The surface this binder covers is a stretch of exposed beta strands, together with the neighboring loops, part of a helix and the target's C-terminal tail. The target is a glycan binding protein Y3-like domain-containing protein from Leucoagaricus, possibly a single domain of it, and the binder is a 94-residue miniprotein.

Target sequence: MFKAIVLATLASIALARTPPVLTCATTGVGPARSCEQFICDFCSGVSQAQPVSNGESGGACYNLPNAGRNCLFSAFNSGNATGAPDQAACNVALWTVAGGCDLGGIGVMDWAPSAFTFSLKPRTGICSMGS

Starting binder sequence: MKKLKFKPGEFSEEEKKILIEVFGMTEEEIKKSPLLESFINKNGNKIIAFQFQDKDNPDSLGLIEVLKNPKYPKAHFRIFKTEEKLEEAIKSIK

Structure prediction before any mutation:
Amino acid sequence: MFKAIVLATLASIALARTPPVLTCATTGVGPARSCEQFICDFCSGVSQAQPVSNGESGGACYNLPNAGRNCLFSAFNSGNATGAPDQAACNVALWTVAGGCDLGGIGVMDWAPSAFTFSLKPRTGICSMGS
Amino acid sequence: MKKLKFKPGEFSEEEKKILIEVFGMTEEEIKKSPLLESFINKNGNKIIAFQFQDKDNPDSLGLIEVLKNPKYPKAHFRIFKTEEKLEEAIKSIK
């Protein structure tokens, strides 16, 4: 009884979860894969930051070494619950965007209670910084 | 544009450059966007709080932190819907 219930529950969870839905940018610069090196740092940062309410965002800009290019990341809360983005969902979504969208784009991991939209945009130039 | 607690100001040329390069704003969007507060915090990071018009949310509030000596990242940003949340965030990074 207990083992059968656990197996059915795990199978249901696995079947209910969908991969990220991608919306790829059609203009801009690439390759978005060059931004992969920053995904773990971004996702760690936003998952541990102050909670994000419905319709609010958190993001960061990273300069690529030696390229005169940068990577812009964002996490937008499209869900009803206030919370931090799930770190694993952030990683899965952004790795999928980087591998699947040459010019960057948006990945959606729509899980209750926190539904976040994750975006990655490779860009020309450097993030405007003080040295 | 809603009644603001902050007294609106104008961006410096450096701040305009930051808005363009970090946030992706155009010159036209910047002209329509009041500066709410800017300062250097205790860690030496440049902080810019501003209002801007987003297509889906015309009363959006932005907060940019440009790191003085970053390893990663070079800048952070947050977008808020309410002044209360923006004020909370400013307090936390002063």

All structures and binding outcomes described here are computed predictions, not measurements. Each round mutates the template, the best binder so far, which at the outset is the starting sequence.

What happens with aspartate in place of Phe80, on the binder's fourth strand? The mutation is predicted to be strongly deleterious. Phe80 rests against the target's Glu56, while the variant cannot be placed on the target with confidence. Removing a broad ring and putting a negative charge beside a glutamate may both contribute. The template stays as it is.

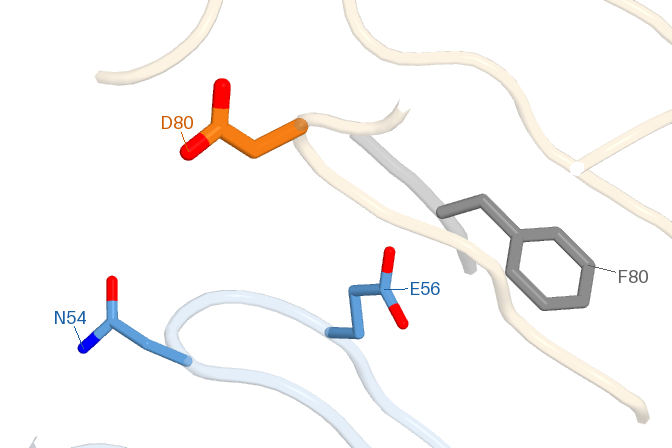
Aspartate (orange) in place of Phe80 (gray), laid onto the template's pose, with the target's Asn54 and Glu56 in blue. Only one of the repeated predictions is pictured each time, with dashes for its possible hydrogen bonds; the discussion ignores those that don't recur across predictions.

How does the binder fare with tyrosine in place of Phe23, in its first helix, and methionine in place of Lys85, in its third? It is predicted to bind far worse, and neither mutation is kept. In the template, Phe23 only grazes the target's Arg123, and Lys85 donates a hydrogen bond to the target's Ser53. Methionine cannot replace that donor, but the variant has no reliable pose, and the two effects cannot be separated.

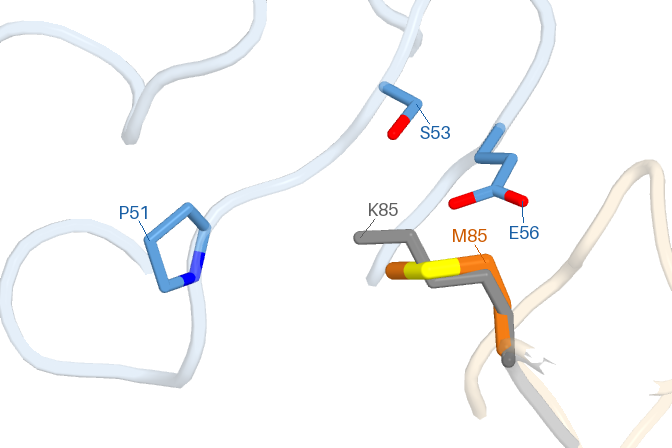
Methionine in place of Lys85, with the target's Pro51, Ser53 and Glu56.

What follows from tyrosine in place of Phe77, on the fourth strand, and glutamine in place of Lys81, in the loop after it? The pair is computed to be highly unfavorable and is dropped. Phe77 pairs its backbone with the target's Gly59 and lies against that residue, Ala60, Leu72 and Ser74. Lys81 hydrogen bonds to the target's Asn54 and contacts its Gly55 and Glu56. No dependable complex emerges for the variant. A hydroxyl may suit the largely nonpolar patch poorly, though the loss of the lysine could also matter.

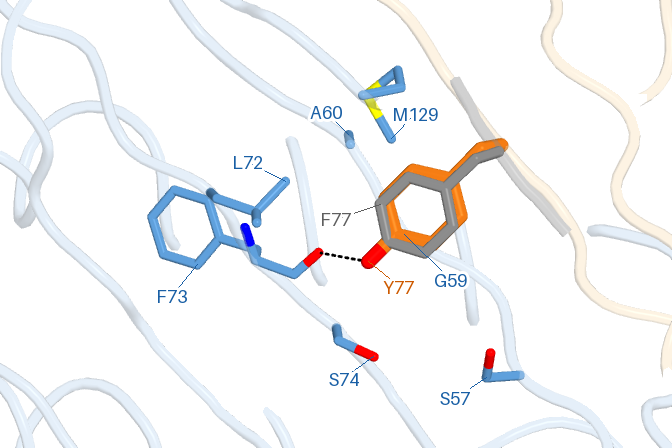
Tyrosine in place of Phe77, with the target's Gly59, Ala60, Leu72 and Ser74.

What about methionine in place of Lys74 and tryptophan in place of Phe77, both on the fourth strand? This variant is predicted to bind worse, so the template stands. Lys74 pairs its backbone with the target's Cys61 and leans on its Asn63, whereas the methionine hardly reaches Cys61. Tryptophan keeps the backbone bond to the target's Gly59, but trades Ala60 and Leu72 for Gly58.

The binder's His76 picks up the Ala60 contact, while its Val22, Ile79 and Lys81 lose contacts with the target's Arg123, Ser57 and Asn54, respectively. The larger ring may displace the strand, although its effect is not isolated.

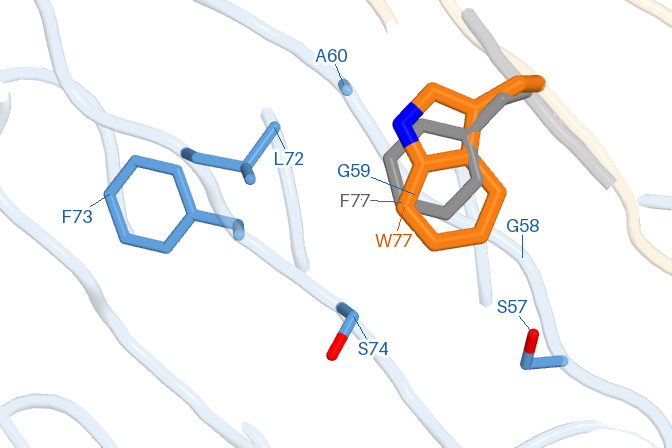
Tryptophan in place of Phe77, with the target's Gly58, Gly59, Ala60, Leu72 and Ser74.

What does methionine in place of Ala75, on the same strand, do? It is predicted to be deleterious, and alanine stays. The backbone pairing with the target's Cys61 survives, and the longer side chain adds packing against the target's Cys127 and Ser128. The contacts do not explain the outcome: touching more of the target need not improve a design.

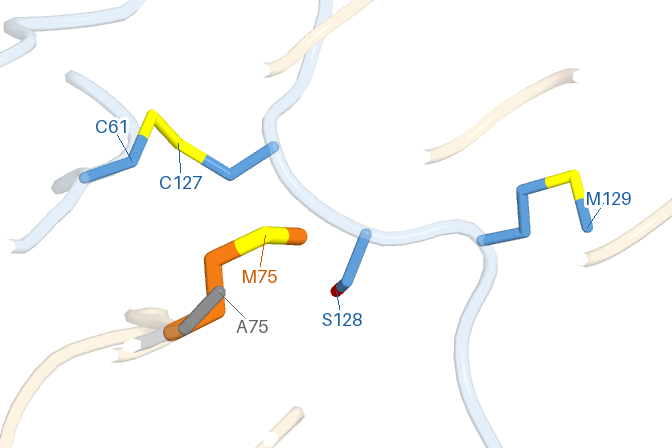
Methionine in place of Ala75, with the target's Cys61, Cys127, Ser128 and Met129.

How do arginine in place of Lys81 and methionine in place of Lys85 compare with the template? Together they are computed to be unfavorable and are set aside. These loop and helix lysines hydrogen bond to the target's Asn54 and Ser53, respectively, and the variant's placement is too uncertain to show what replaces those bonds. Arginine preserves a positive charge, but methionine removes one near the target's Glu56, which is a plausible cost.

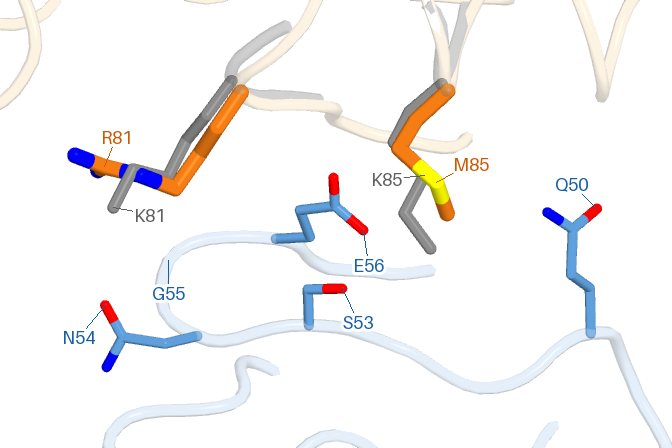
Arginine in place of Lys81 and methionine in place of Lys85, with the target's Ser53, Asn54, Gly55 and Glu56.

What is the effect of leucine in place of Phe77 on its own? The design is predicted to bind much worse, and phenylalanine is retained. With the ring gone from the target's Gly59, Ala60, Leu72 and Ser74, no convincing pose is found. Leucine is also hydrophobic, so the size and flat shape of phenylalanine probably matter, a reading that fits the tyrosine and tryptophan variants too.

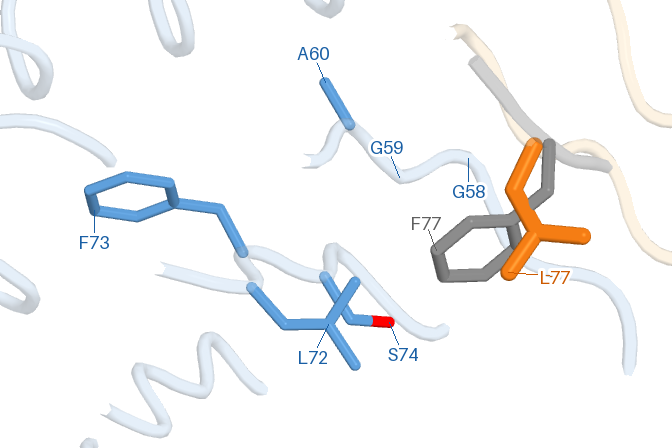
Leucine in place of Phe77, with the target's Gly59, Ala60, Leu72 and Ser74.

What comes of alanine in place of Phe80? It is computed to be very unfavorable and is not adopted. A methyl group replaces the ring that lay against the target's Glu56, and the binder has no well-defined position. Since alanine is uncharged, repulsion is unlikely to be the whole explanation for the earlier aspartate result. The ring's bulk seems important in itself.

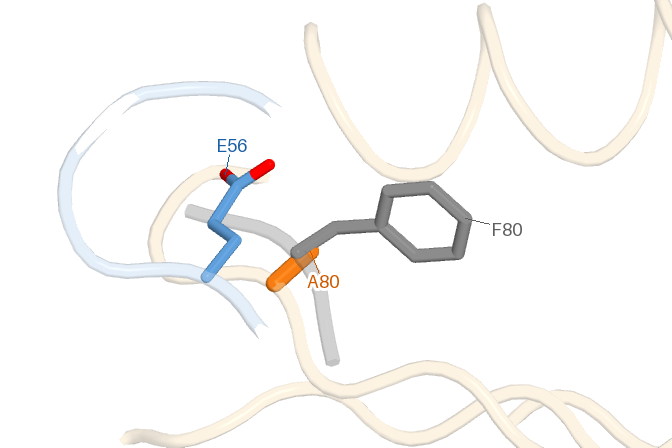
Alanine in place of Phe80, with the target's Glu56.

What happens with arginine in place of Lys85, in the third helix? The mutation is predicted to be strongly beneficial. Arginine keeps lysine's hydrogen bond to the target's Ser53, adds one to the backbone of its Pro51, and forms a salt bridge with its Glu56. The binder's Arg78 now also bridges to Glu56, while its Lys81 lets go of the target's Asn54 and Glu56.

The longer reach and multiple donors of arginine's guanidinium group probably let it engage loop and strand at once. This design becomes the template.

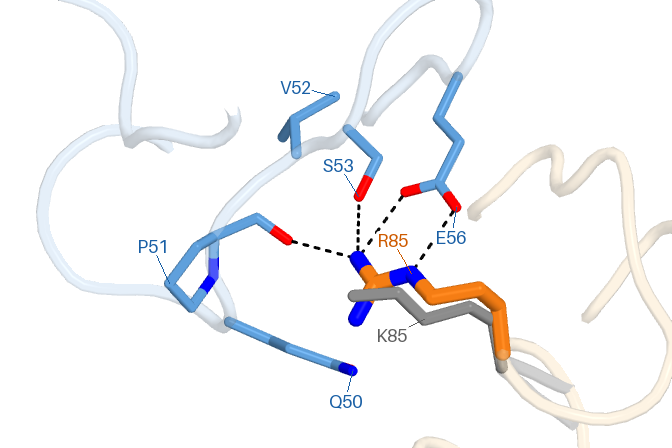
Arginine in place of Lys85, with the target's Pro51, Ser53 and Glu56.

How does this template respond to glutamine in place of Arg85 and leucine in place of Ser92, both in the third helix? The variant is predicted to bind far worse and is discarded. Arg85 holds the target's Pro51, Ser53 and Glu56, whereas Ser92 merely brushes its Gln50. The variant has no trustworthy pose. Losing arginine's charge and reach is the likelier cause, though leucine may share responsibility.

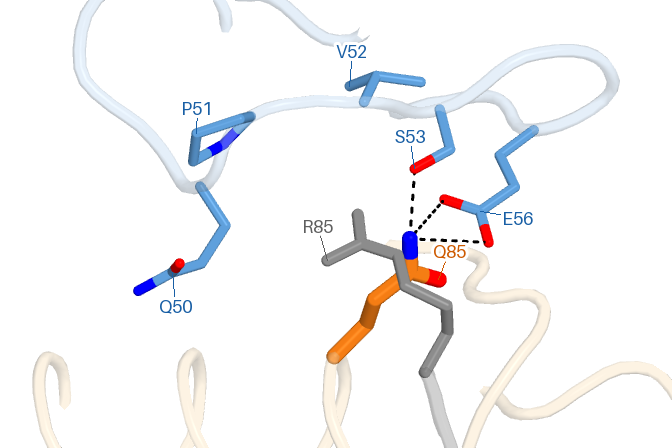
Glutamine in place of Arg85, with the target's Gln50, Pro51, Ser53 and Glu56.

What results from leucine in place of Pro73 and glutamate in place of Lys74, where a loop enters the fourth strand? The combination is predicted to be deleterious, leaving the template unchanged. Proline contacts the target's Ala60 and Tyr62, but leucine meets only Tyr62. Glutamate keeps the backbone pairing with the target's Cys61 and gains a hydrogen bond to its Asn63, while losing lysine's contact with its Met129.

The binder's Tyr72 also shifts from the target's Asp41 and Tyr62 toward Asn63 and Pro65. Proline's rigidity may help hold this loop in position.

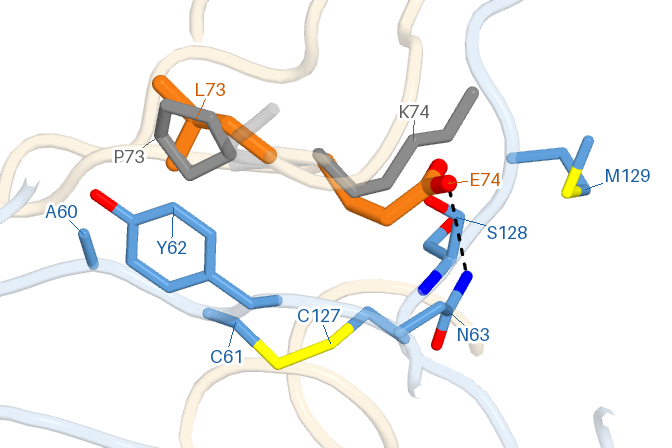
Leucine in place of Pro73 and glutamate in place of Lys74, with the target's Ala60, Cys61, Tyr62, Asn63 and Met129.

What does lysine in place of Gln51, on the binder's second strand, do? It is computed to be unfavorable, so glutamine remains. Neither side chain makes a lasting contact with the target, and the interface offers no explanation.

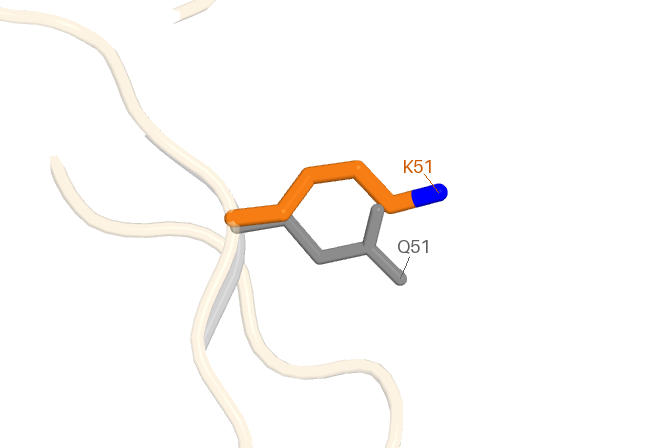
Lysine in place of Gln51, with no target residue near enough to be drawn.

How does the binder fare with leucine in place of Phe80? It is predicted to bind worse, and the mutation is not kept. Leucine still lies against the target's Glu56, and the binder's Lys81 regains contact there. However, Arg78 loses its salt bridge to Glu56 and its bond to the backbone of the target's Ser57, and the binder's Ile18 leaves the target's Ser128. The ring may help organize neighboring contacts, which would fit the poor showing of every smaller residue tried here.

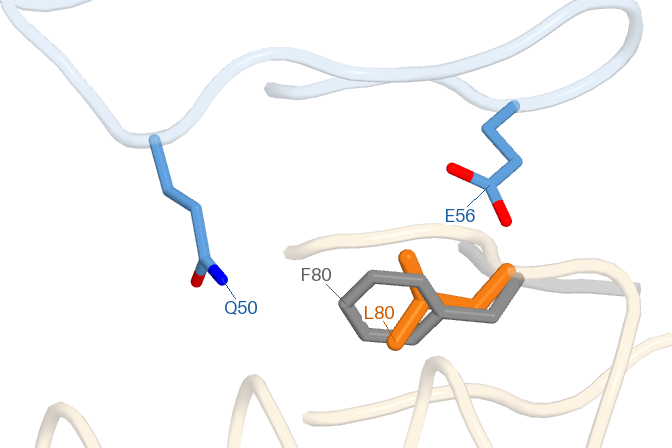
Leucine in place of Phe80, with the target's Gln50 and Glu56.

What about leucine in place of Phe23, in the first helix, with glutamate in place of Arg78, on the fourth strand? The pair is predicted to be severely deleterious and is rejected. Position 23 stays at the fringe of the target's Arg123. Arg78 donates hydrogen bonds to the target's backbone at Gln50, Pro51 and Ser57 and bridges to its Glu56, whereas glutamate only skims Ser57 and Gly58.

The binder's Pro73 and Lys74 also change partners, and Lys74 loses its pairing with the target's Cys61. An acid probably fits badly among backbone carbonyls and another acid, although it is not tested alone.

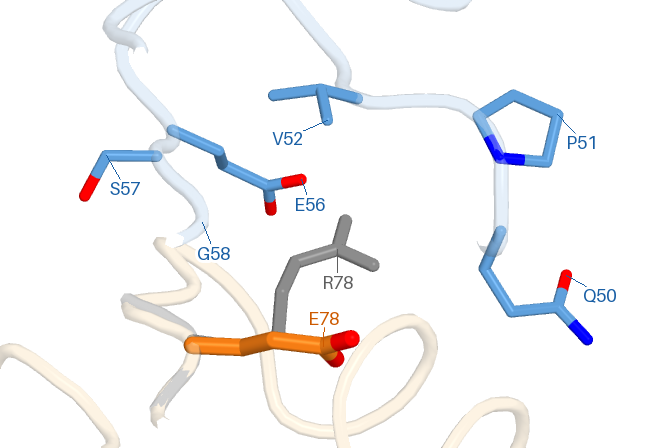
Glutamate in place of Arg78, with the target's Gln50, Pro51, Glu56, Ser57 and Gly58.

What follows from glutamate in place of Gly24, in the loop after the first helix, and lysine in place of His76, on the fourth strand? The pair is computed to be favorable. Glycine scarcely meets the target's Arg123, but glutamate lies against it and forms salt bridges with both it and the target's Lys121. Position 76 makes only glancing contact with the target's Gly59 and Ala60, before and after. The new charge pairing is a plausible reason, but neither mutation is isolated, and both enter the template.

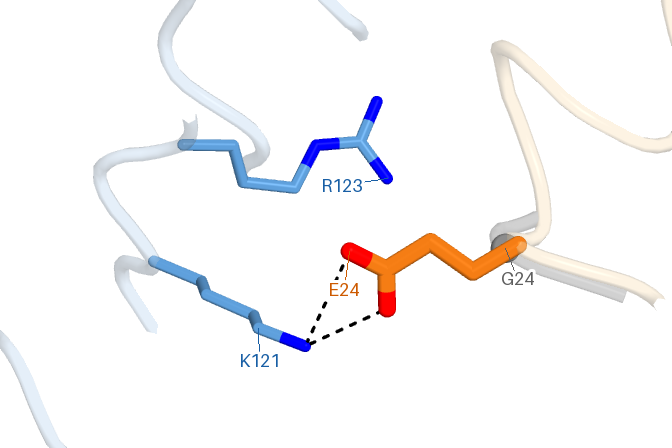
Glutamate in place of Gly24, with the target's Lys121 and Arg123.

What is the effect of glutamate in place of Ile79, on the fourth strand? This design is predicted to bind worse, so isoleucine stays. The backbone bond to the target's Ser57 persists, but the packing against that residue disappears. Isoleucine's branched, nonpolar side chain favors strand geometry and may supply both shape and contact that glutamate lacks.

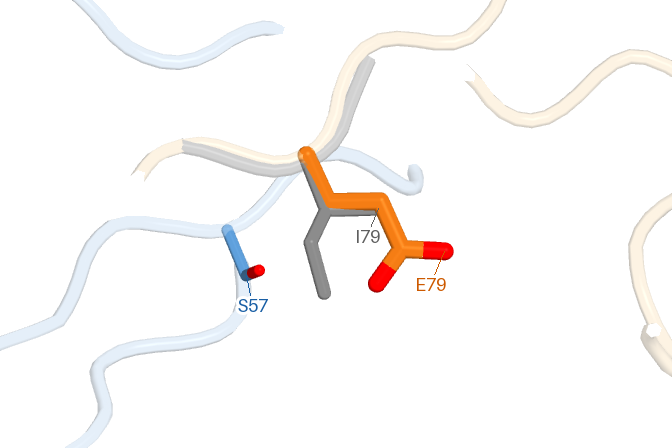
Glutamate in place of Ile79, with the target's Ser57.

How do glutamate in place of Arg78 and lysine in place of Arg85 compare with the template? They are computed to be highly unfavorable and are not carried forward. Glutamate again gives up arginine's hydrogen bonds for faint contact with the target's Ser57 and Gly58. Lysine still bonds to the backbone of the target's Pro51, but not to its Ser53, and neither position bridges to its Glu56. The earlier rounds suggest that both mutations contribute.

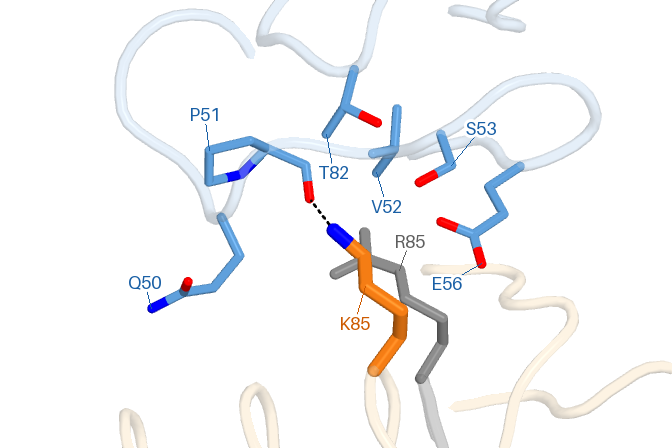
Lysine in place of Arg85, with the target's Pro51, Ser53 and Glu56.

The best design overall carries glutamate in place of Gly24, lysine in place of His76 and arginine in place of Lys85. It is predicted to bind far better than the starting binder, and its interface is modelled with confidence.

Final binder sequence: MKKLKFKPGEFSEEEKKILIEVFEMTEEEIKKSPLLESFINKNGNKIIAFQFQDKDNPDSLGLIEVLKNPKYPKAKFRIFKTEERLEEAIKSIK

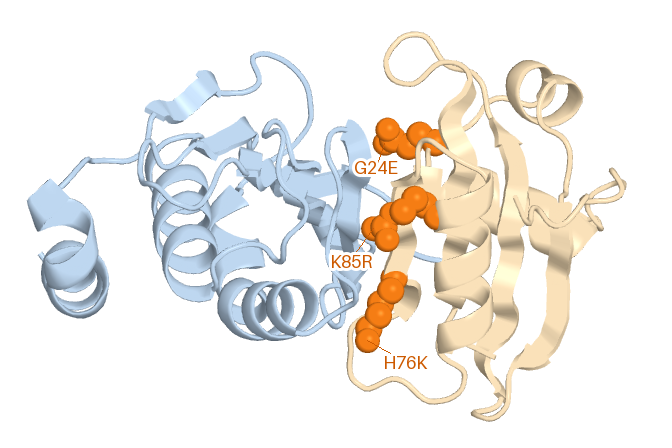
The final complex, with the target in pale blue, the binder in pale orange and the side chains that differ from the start as orange spheres.

The predictions favor a binder that extends the target's sheet, pairing the backbones of Lys74 and Ala75 with the target's Cys61, Phe77 with its Gly59, and Ile79 with its Ser57. Along that binder strand, they prefer a small side chain at 75, phenylalanine at 77 and 80, and a branched nonpolar residue at 79. Just before it, Tyr72 and Pro73 cover the area around the target's Tyr62.

Around this core, the predictions favor matching charges: arginine at binder positions 78 and 85, to engage the target's Glu56 and nearby backbone carbonyls, and probably an acid at 24, facing the target's Lys121 and Arg123. They argue against shrinking Phe77 or Phe80, adding bulk at 75, placing acids at 78 or 79, or exchanging Arg85 for a shorter or uncharged side chain.